Mutations at the interface of a nanobody and a bacterial SH3 protein

The starting design was a 121-residue nanobody that rested mainly on its CDR3 loop against the target, Ligand-binding protein SH3 from an Acidobacteriota bacterium. Every structure and outcome here was computed by modelling the complex, and none was measured. Numbering is sequential along each chain and follows no antibody scheme.

Target sequence: MQTPHRKVRIKLEHRIEYPDPIRVEAGERVNVGREDADSPGWKWCKAADGREGWVPVELLSGEGAEATVLQDYSARELEVRPGEEVIVEEARHDWLLVRNGEGKRGWIPAWNTEPL

Starting binder: QVQLVESGGGLVQPGGSLRLSCAASGIDIRIKIVGWYRQAPGKQRELVARSISESNIKYADSVKGRFTISRDNDKSTVYLQMNSLKPEDTAVYYCNIKEFRLSVEKPYESWGQGTQVTVSS

This is the structural model for those sequences.
């Protein structure tokens, strides 16, 4: 890969209260619900297994009450503490999908981080 | 536990300025969506200003260019600078803090008790 993944430093702690949100694979169908006016770019979705969570709108095919998910996605968040350095794998609508030194992946708010 | 206390309201002449403060205790505002809302008698509460991040701020059309939302994260305080005040800005102003989480449909939300702003000659 010719573009290295960037690293960021955690400046603000992030904790998880709801550890089992939506997890889907590419090609799965989901029920598509509302957007949040204060956090554009996300839609509340429900998978066939009953798990729910916010999904980036660009990962949902079509318009309407059902959609096909375009890539593997989990709304799982990652617990992080100030001073940790993590690798940024994706950035979507003010959230970062990151991987820590233990190989764990999850979403954190972008504003909890700072450049190295 | 979470407490939001607004201050800085009062009586002011048209064209005047006020600075509202919202002191937050029991919560870290750095990672929150913060906002100011207002409600005049007999009207619905309406958004005045919302800060999702330092670079992502929205204002009601009626206050653009006159009001500025800001925050001091070290003091856990949200501000609303109100310039060029008009009689139609008369309302109770409320501080609001929301937390958006990917696994929670309805954001956790906290409101202050409000501070009165009255603009009259």

In CDR3, F100 and L102 lay among the target's tryptophans, R101 formed a salt bridge with target E77, and the backbone of L102 and V104 hydrogen-bonded to target W54. The binder's R50 and K98 both paired with target D38, while R30 and I31 in CDR1 touched target L12. Each trial was built on, and compared with, the best design so far, called the template.

Trial 1 combined R50I in CDR2 with R101P in CDR3. R50 had formed a salt bridge with target D38, and R101 had touched target H14, hydrogen-bonded to the R15 backbone and paired with E77. The variant underperformed in silico and was dropped. I50 still touched D38 without a compensating charge, P101 made little contact, and the neighbouring F100 lost target W42 and W95. Either mutation could have been responsible, since each left a carboxylate short of a partner.

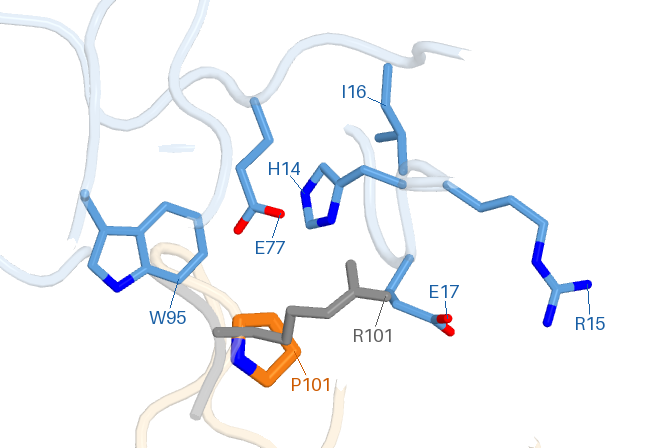
R101P near target H14, R15 and E77, with the old side chain gray, the new one orange and target residues blue. Each close-up shows one of several predicted models, with close polar atoms joined by dashes; the text goes by what most predictions agree on, which may be fewer bonds.

Trial 2 made K98N, V104W and E105M in CDR3. K98 had paired with target D38, V104 had rested on target Y18, and E105 had lain against target W44 with its backbone bonded to R34. This set also underperformed the template in silico. W104 and M105 kept their predecessors' contacts, but N98 hardly reached D38, and the binder's R50 stopped packing there. Weaker pairing with the aspartate is a plausible cause, though it was not isolated.

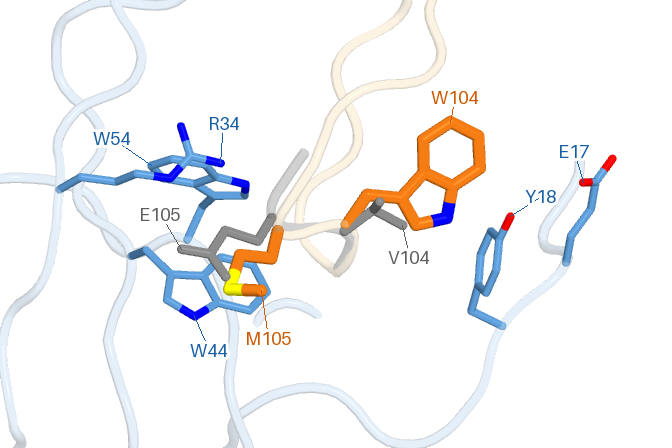
V104W and E105M beside target Y18, R34, W44 and W54.

Trial 3 paired I52L in CDR2 with F100S. I52 had only grazed target D38 and D94, whereas F100 had packed against target S39, W42, W54 and W95. The pair outperformed the starting design in silico and became the template. Both L52 and S100 now touched target W111. The phenylalanine's many contacts were therefore dispensable, and its removal may have let the binder settle against W111, although the two mutations cannot be credited separately.

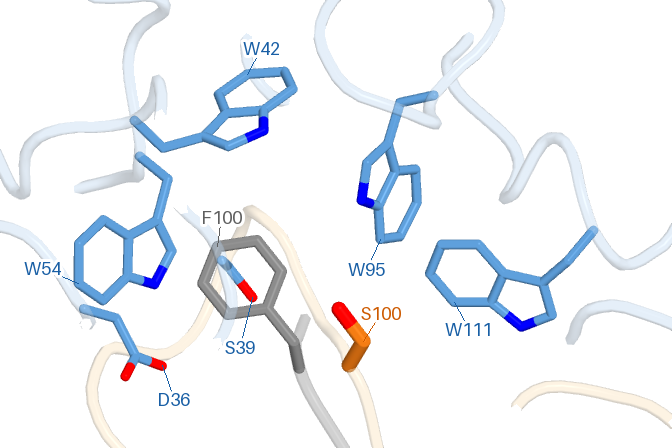
F100S among target S39, W42, W54, W95 and W111.

Trial 4 introduced S100N and E105L. S100 had touched target W111, and E105 in this template had a salt bridge to target R34 in addition to its earlier contacts. In silico the variant underperformed by a wide margin. No reliable pose emerged, so its contacts could not be read. Leucine cannot pair with an arginine, which may have mattered, but the asparagine could also have been at fault.

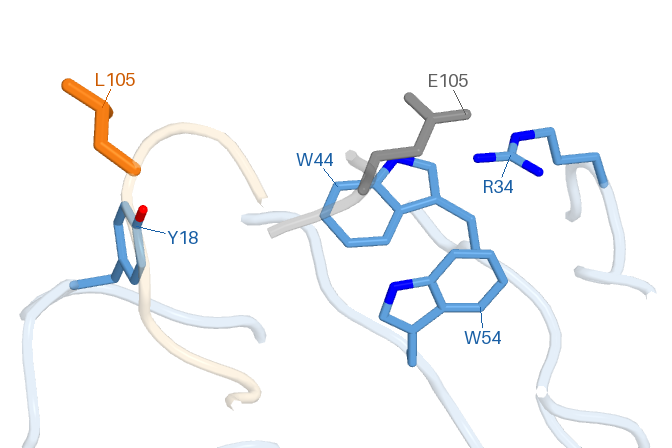
E105L near target R34 and W44, with the variant laid onto the earlier design's pose.

Trial 5 tested R101S alone. The arginine had bonded to the target's R15 backbone and formed salt bridges with E17 and E77. Serine outperformed it in silico and was carried forward. S101 packed on target Y18 and hydrogen-bonded to E77, and the binder's K106 gained contact with target R34. A short hydroxyl side chain could apparently satisfy E77 close to the loop, without the cost of ordering a long, flexible arginine.

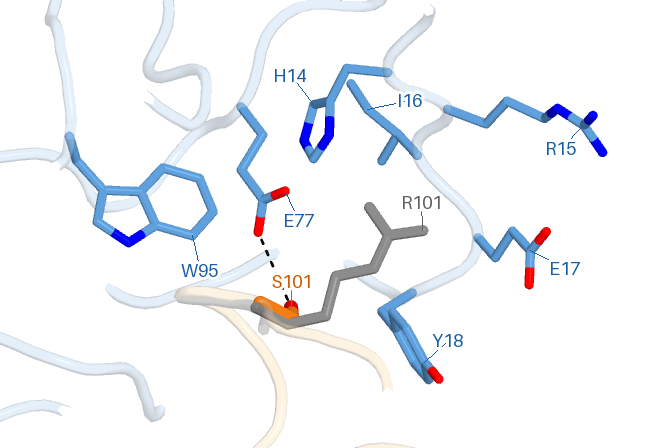
R101S with target R15, E17, Y18 and E77.

Trial 6 made S103T, where the serine had touched target P21 and bonded to E77 through its backbone. The two designs performed about equally in silico, and the template was kept. T103 preserved that bond and packed on target Y18, P21, A75 and E77. There was evidently room for an extra methyl group, but the added contacts brought no clear predicted benefit.

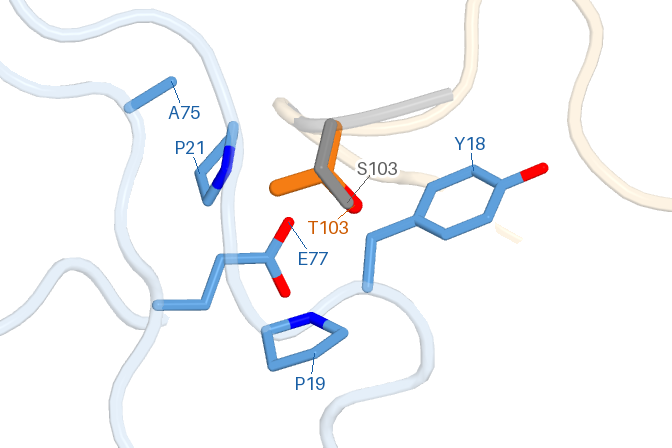
S103T beside target Y18, P21, A75 and E77.

Trial 7 combined L102N and E105F. L102 had sat against target W42, E77, W95 and W107, with backbone bonds to W54 and E77, and E105 had paired with target R34. The combination underperformed heavily in silico, and the binder could not be placed with confidence. A polar amide is probably a poor fit among tryptophan rings, but the simultaneous loss of the glutamate's charge left the cause unresolved.

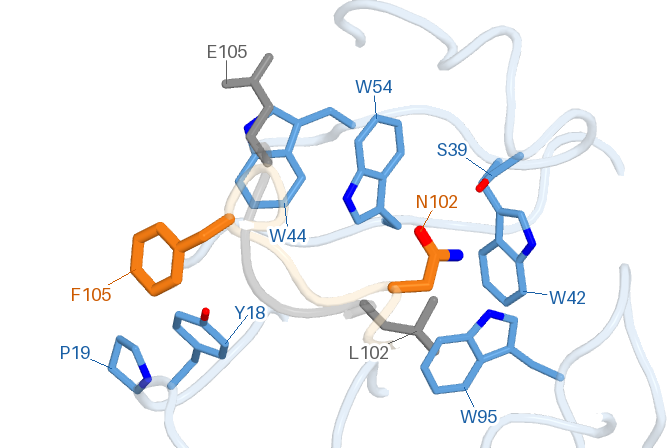
L102N and E105F near target W42, W44, W54 and W95, with the variant laid onto the earlier design's pose.

Trial 8 placed L102F alone in the same tryptophan-lined pocket. Phenylalanine greatly underperformed leucine in silico. F102 touched target W42, W54, E77, W95 and W107, but both of its backbone hydrogen bonds were gone. The larger, rigid ring probably held the main chain away from its partners, suggesting that this pocket selected for shape as well as hydrophobicity.

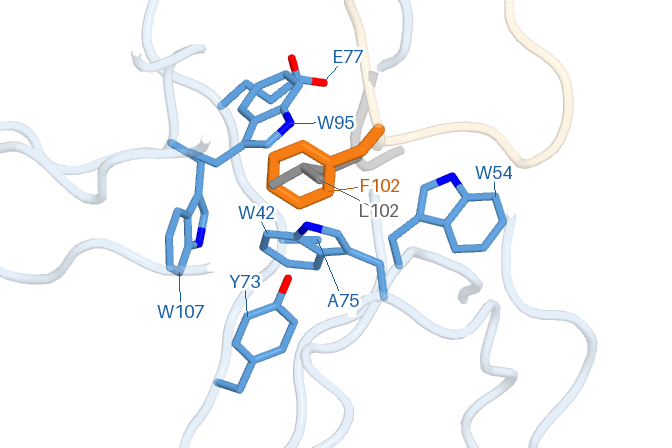
L102F among target W42, W54, E77, W95 and W107.

Trial 9 brought together N56W in CDR2 with S100M and S103M in CDR3. N56 and S100 had each touched target W111, and S103 had lain by target P21 and E77. Together they outperformed the template in silico, and all three were carried forward. W56 covered target D94, A110 and W111, M100 spanned D38 and W111, and M103 stretched across I16, Y18, P21, R76 and E77. The binder's I33 also reached W111, and its S53 bonded to that residue's backbone. Larger nonpolar side chains probably buried surface that the small polar ones had left open, though this trial did not separate their contributions.

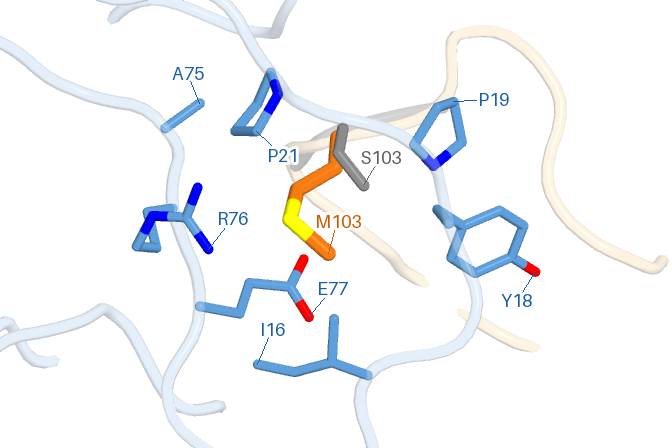
S103M with target I16, Y18, P21, R76 and E77.

Trial 10 made L52V, shortening a CDR2 side chain that had packed on target W111. The result underperformed sharply in silico. V52 still touched W111, but the binder lost the S53 hydrogen bond, the salt bridge from K58 to target D94 and the packing of K98 on target D38. Leucine's reach and lack of a beta branch may have set the spacing on which those contacts depended.

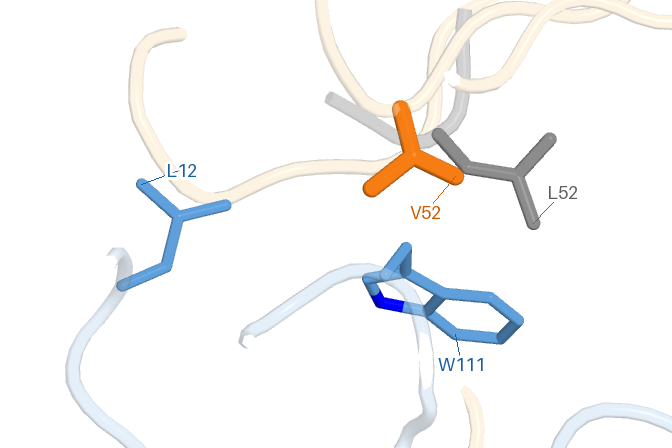
L52V beside target L12 and W111.

Trial 11 made W56N, restoring the original residue where the tryptophan had covered target D94, A110 and W111. The reversion fell far behind, underperforming the template in silico. N56 scarcely met W111, and the binder's I33 and S53 lost their hold on it, although I31 gained contact with target L12. This isolated W56 as important in the template, probably because its broad ring steadied the whole patch around W111.

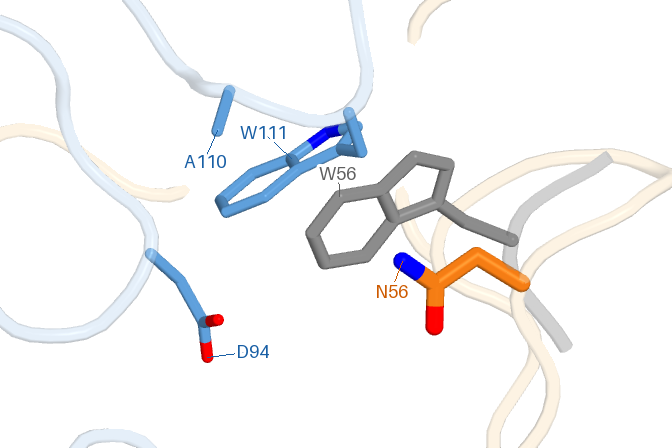
W56N with target D94, A110 and W111.

Trial 12 combined I33L in CDR1 with R50N and S101R. I33 had touched target W111, R50 had paired with target D38, and S101 had engaged target Y18 and E77. In silico these mutations underperformed by a large margin. L33 now lay against D38, N50 offered it only a neutral hydrogen bond, and R101 recovered the E77 salt bridge. CDR2 lost its contacts from S53 to W111, W56 to A110 and K58 to D94. Arginine at 101 had already trailed serine, but the loosened CDR2 patch could have followed from any of the three.

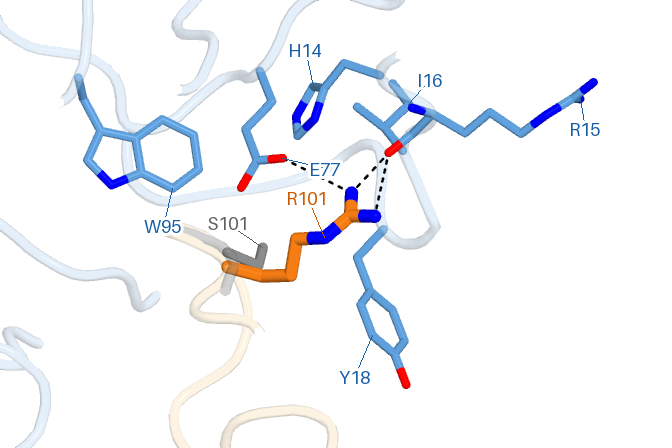
S101R near target H14, R15, Y18 and E77.

Trial 13 made M100Y and E105R. M100 had packed on target D38 and W111, and E105 had bonded to target R34 and rested on W44. The template held, as the pair underperformed in silico. Y100 kept both contacts and added a hydrogen bond to the D38 backbone, but the binder's R50 and K98 stopped packing on D38, and its E99 lost a bond to target Y18. R105 retained only W44. Repulsion from R34 and crowding near D38 were both plausible causes.

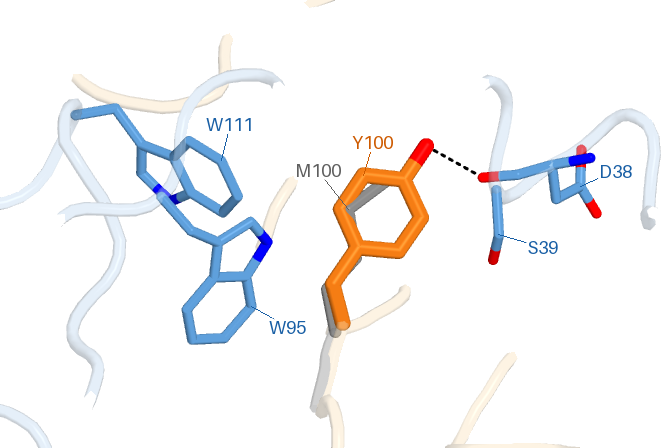
M100Y beside target D38, S39, W95 and W111.

Trial 14 paired L52V with K106G. L52 had packed on target W111, while K106 in CDR3 had only brushed target R34. This variant underperformed severely in silico and yielded no dependable pose. Valine at 52 had been costly by itself, so glycine's share was unknown, although it may have made the loop more flexible.

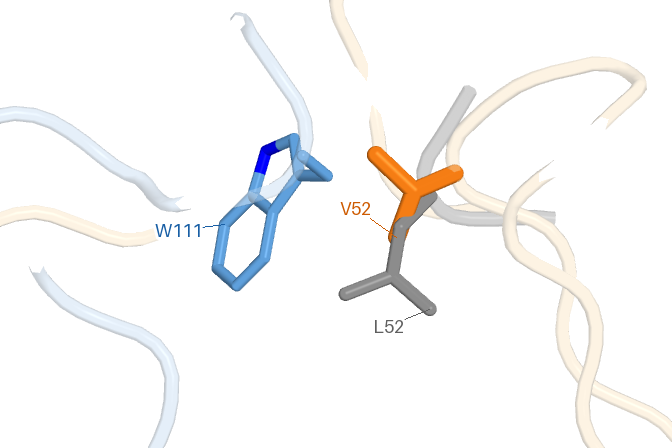
L52V next to target W111.

Trial 15 joined S101T to L102F. S101 had touched target Y18 and bonded to E77, and L102 had filled the tryptophan pocket with backbone bonds to target W54 and E77. The template far outperformed the pair in silico. T101 kept the E77 bond but left Y18. F102 held its backbone bond to E77 this time, yet again lost the one to W54, and the binder's I33 and S53 came away from target W111. The repeated loss at W54 pointed to the phenylalanine, leaving threonine's effect uncertain.

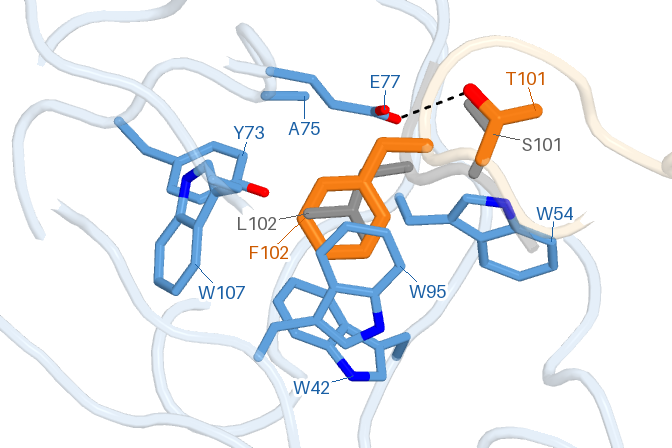
S101T and L102F with target W42, W54, E77, W95 and W107.

Trial 16 combined S53N in CDR2 and Y108R in CDR3. S53 had hydrogen-bonded to the backbone of target W111, and Y108 had barely met target Y18. The mutations underperformed markedly in silico. R108 gained a salt bridge with target E17, along with packing and a backbone bond to Y18. However, N53 made little contact, and the binder's I33, K58 and K98 lost contacts with target W111, D94 and D38, respectively. Either mutation may have shifted the binder, and the new contacts did not compensate.

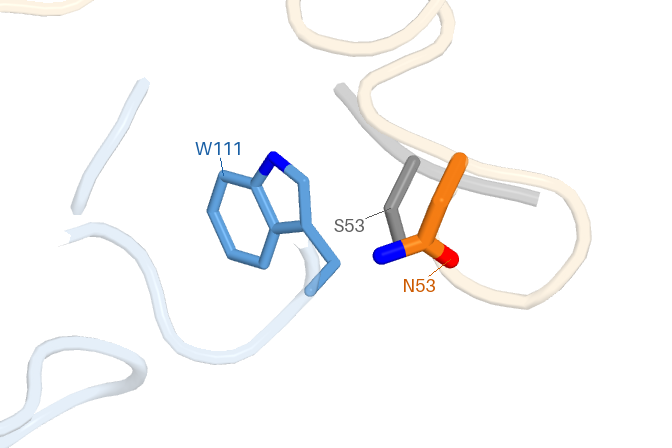
S53N beside target W111, with the old binder laid onto the new pose.

Trial 17 made V104P, where valine had packed on target Y18 and bonded to W54 through its backbone. Proline underperformed by a wide margin in silico. It kept both contacts, so the local interactions did not explain the result. Elsewhere the binder's K98 and M100 stopped packing on target D38, and its E99 lost the bond to Y18, suggesting that proline's constrained backbone had reshaped CDR3.

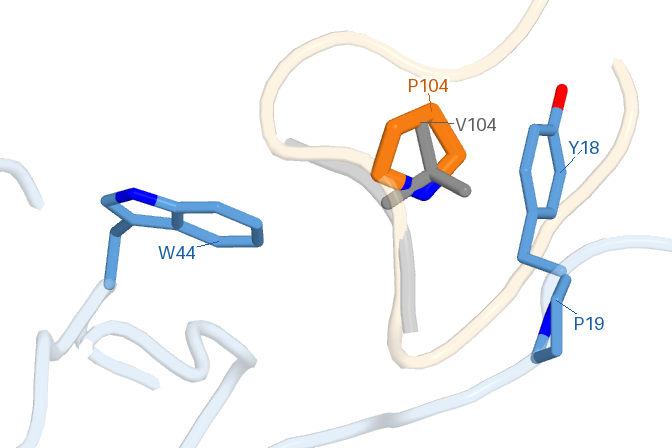
V104P with target Y18, P19 and W44.

The best design was the one from trial 9, which carried I52L, N56W, F100M, R101S and S103M relative to the start. It far outperformed the starting design in silico, and its interface was predicted with confidence.

Final binder: QVQLVESGGGLVQPGGSLRLSCAASGIDIRIKIVGWYRQAPGKQRELVARSLSESWIKYADSVKGRFTISRDNDKSTVYLQMNSLKPEDTAVYYCNIKEMSLMVEKPYESWGQGTQVTVSS

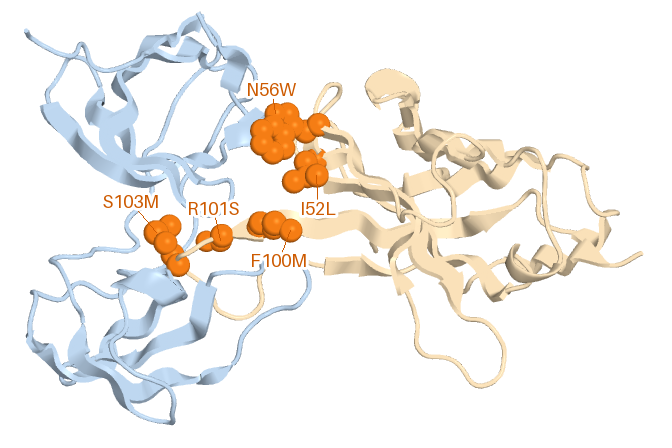
The whole final complex, with the target pale blue, the binder pale orange and the side chains that differ from the start as orange spheres.

Taken together, the predictions favored a binder that held two aromatic patches at once. In the pocket formed by target W42, W54, W95 and W107, they favored leucine at binder position 102, with its backbone bonded to W54 and E77. Beside it, they preferred serine to arginine at 101 and valine to proline at 104. Around target W111, they favored leucine at 52 and tryptophan at 56, supported by I33 and the hydrogen bond from S53. Methionines at 100 and 103 suited the neighbouring surfaces, though neither was tested alone.

The favored design also kept complementary charges, with the binder's R50 and K98 at target D38, K58 at target D94 and E105 at target R34. Every variant that replaced R50, K98 or E105 underperformed in silico, always alongside other mutations. The clearest things to avoid, according to the predictions, were phenylalanine at 102, valine at 52, asparagine at 56 and proline at 104, along with changes that gained local contacts while loosening the hold on W111 or D38.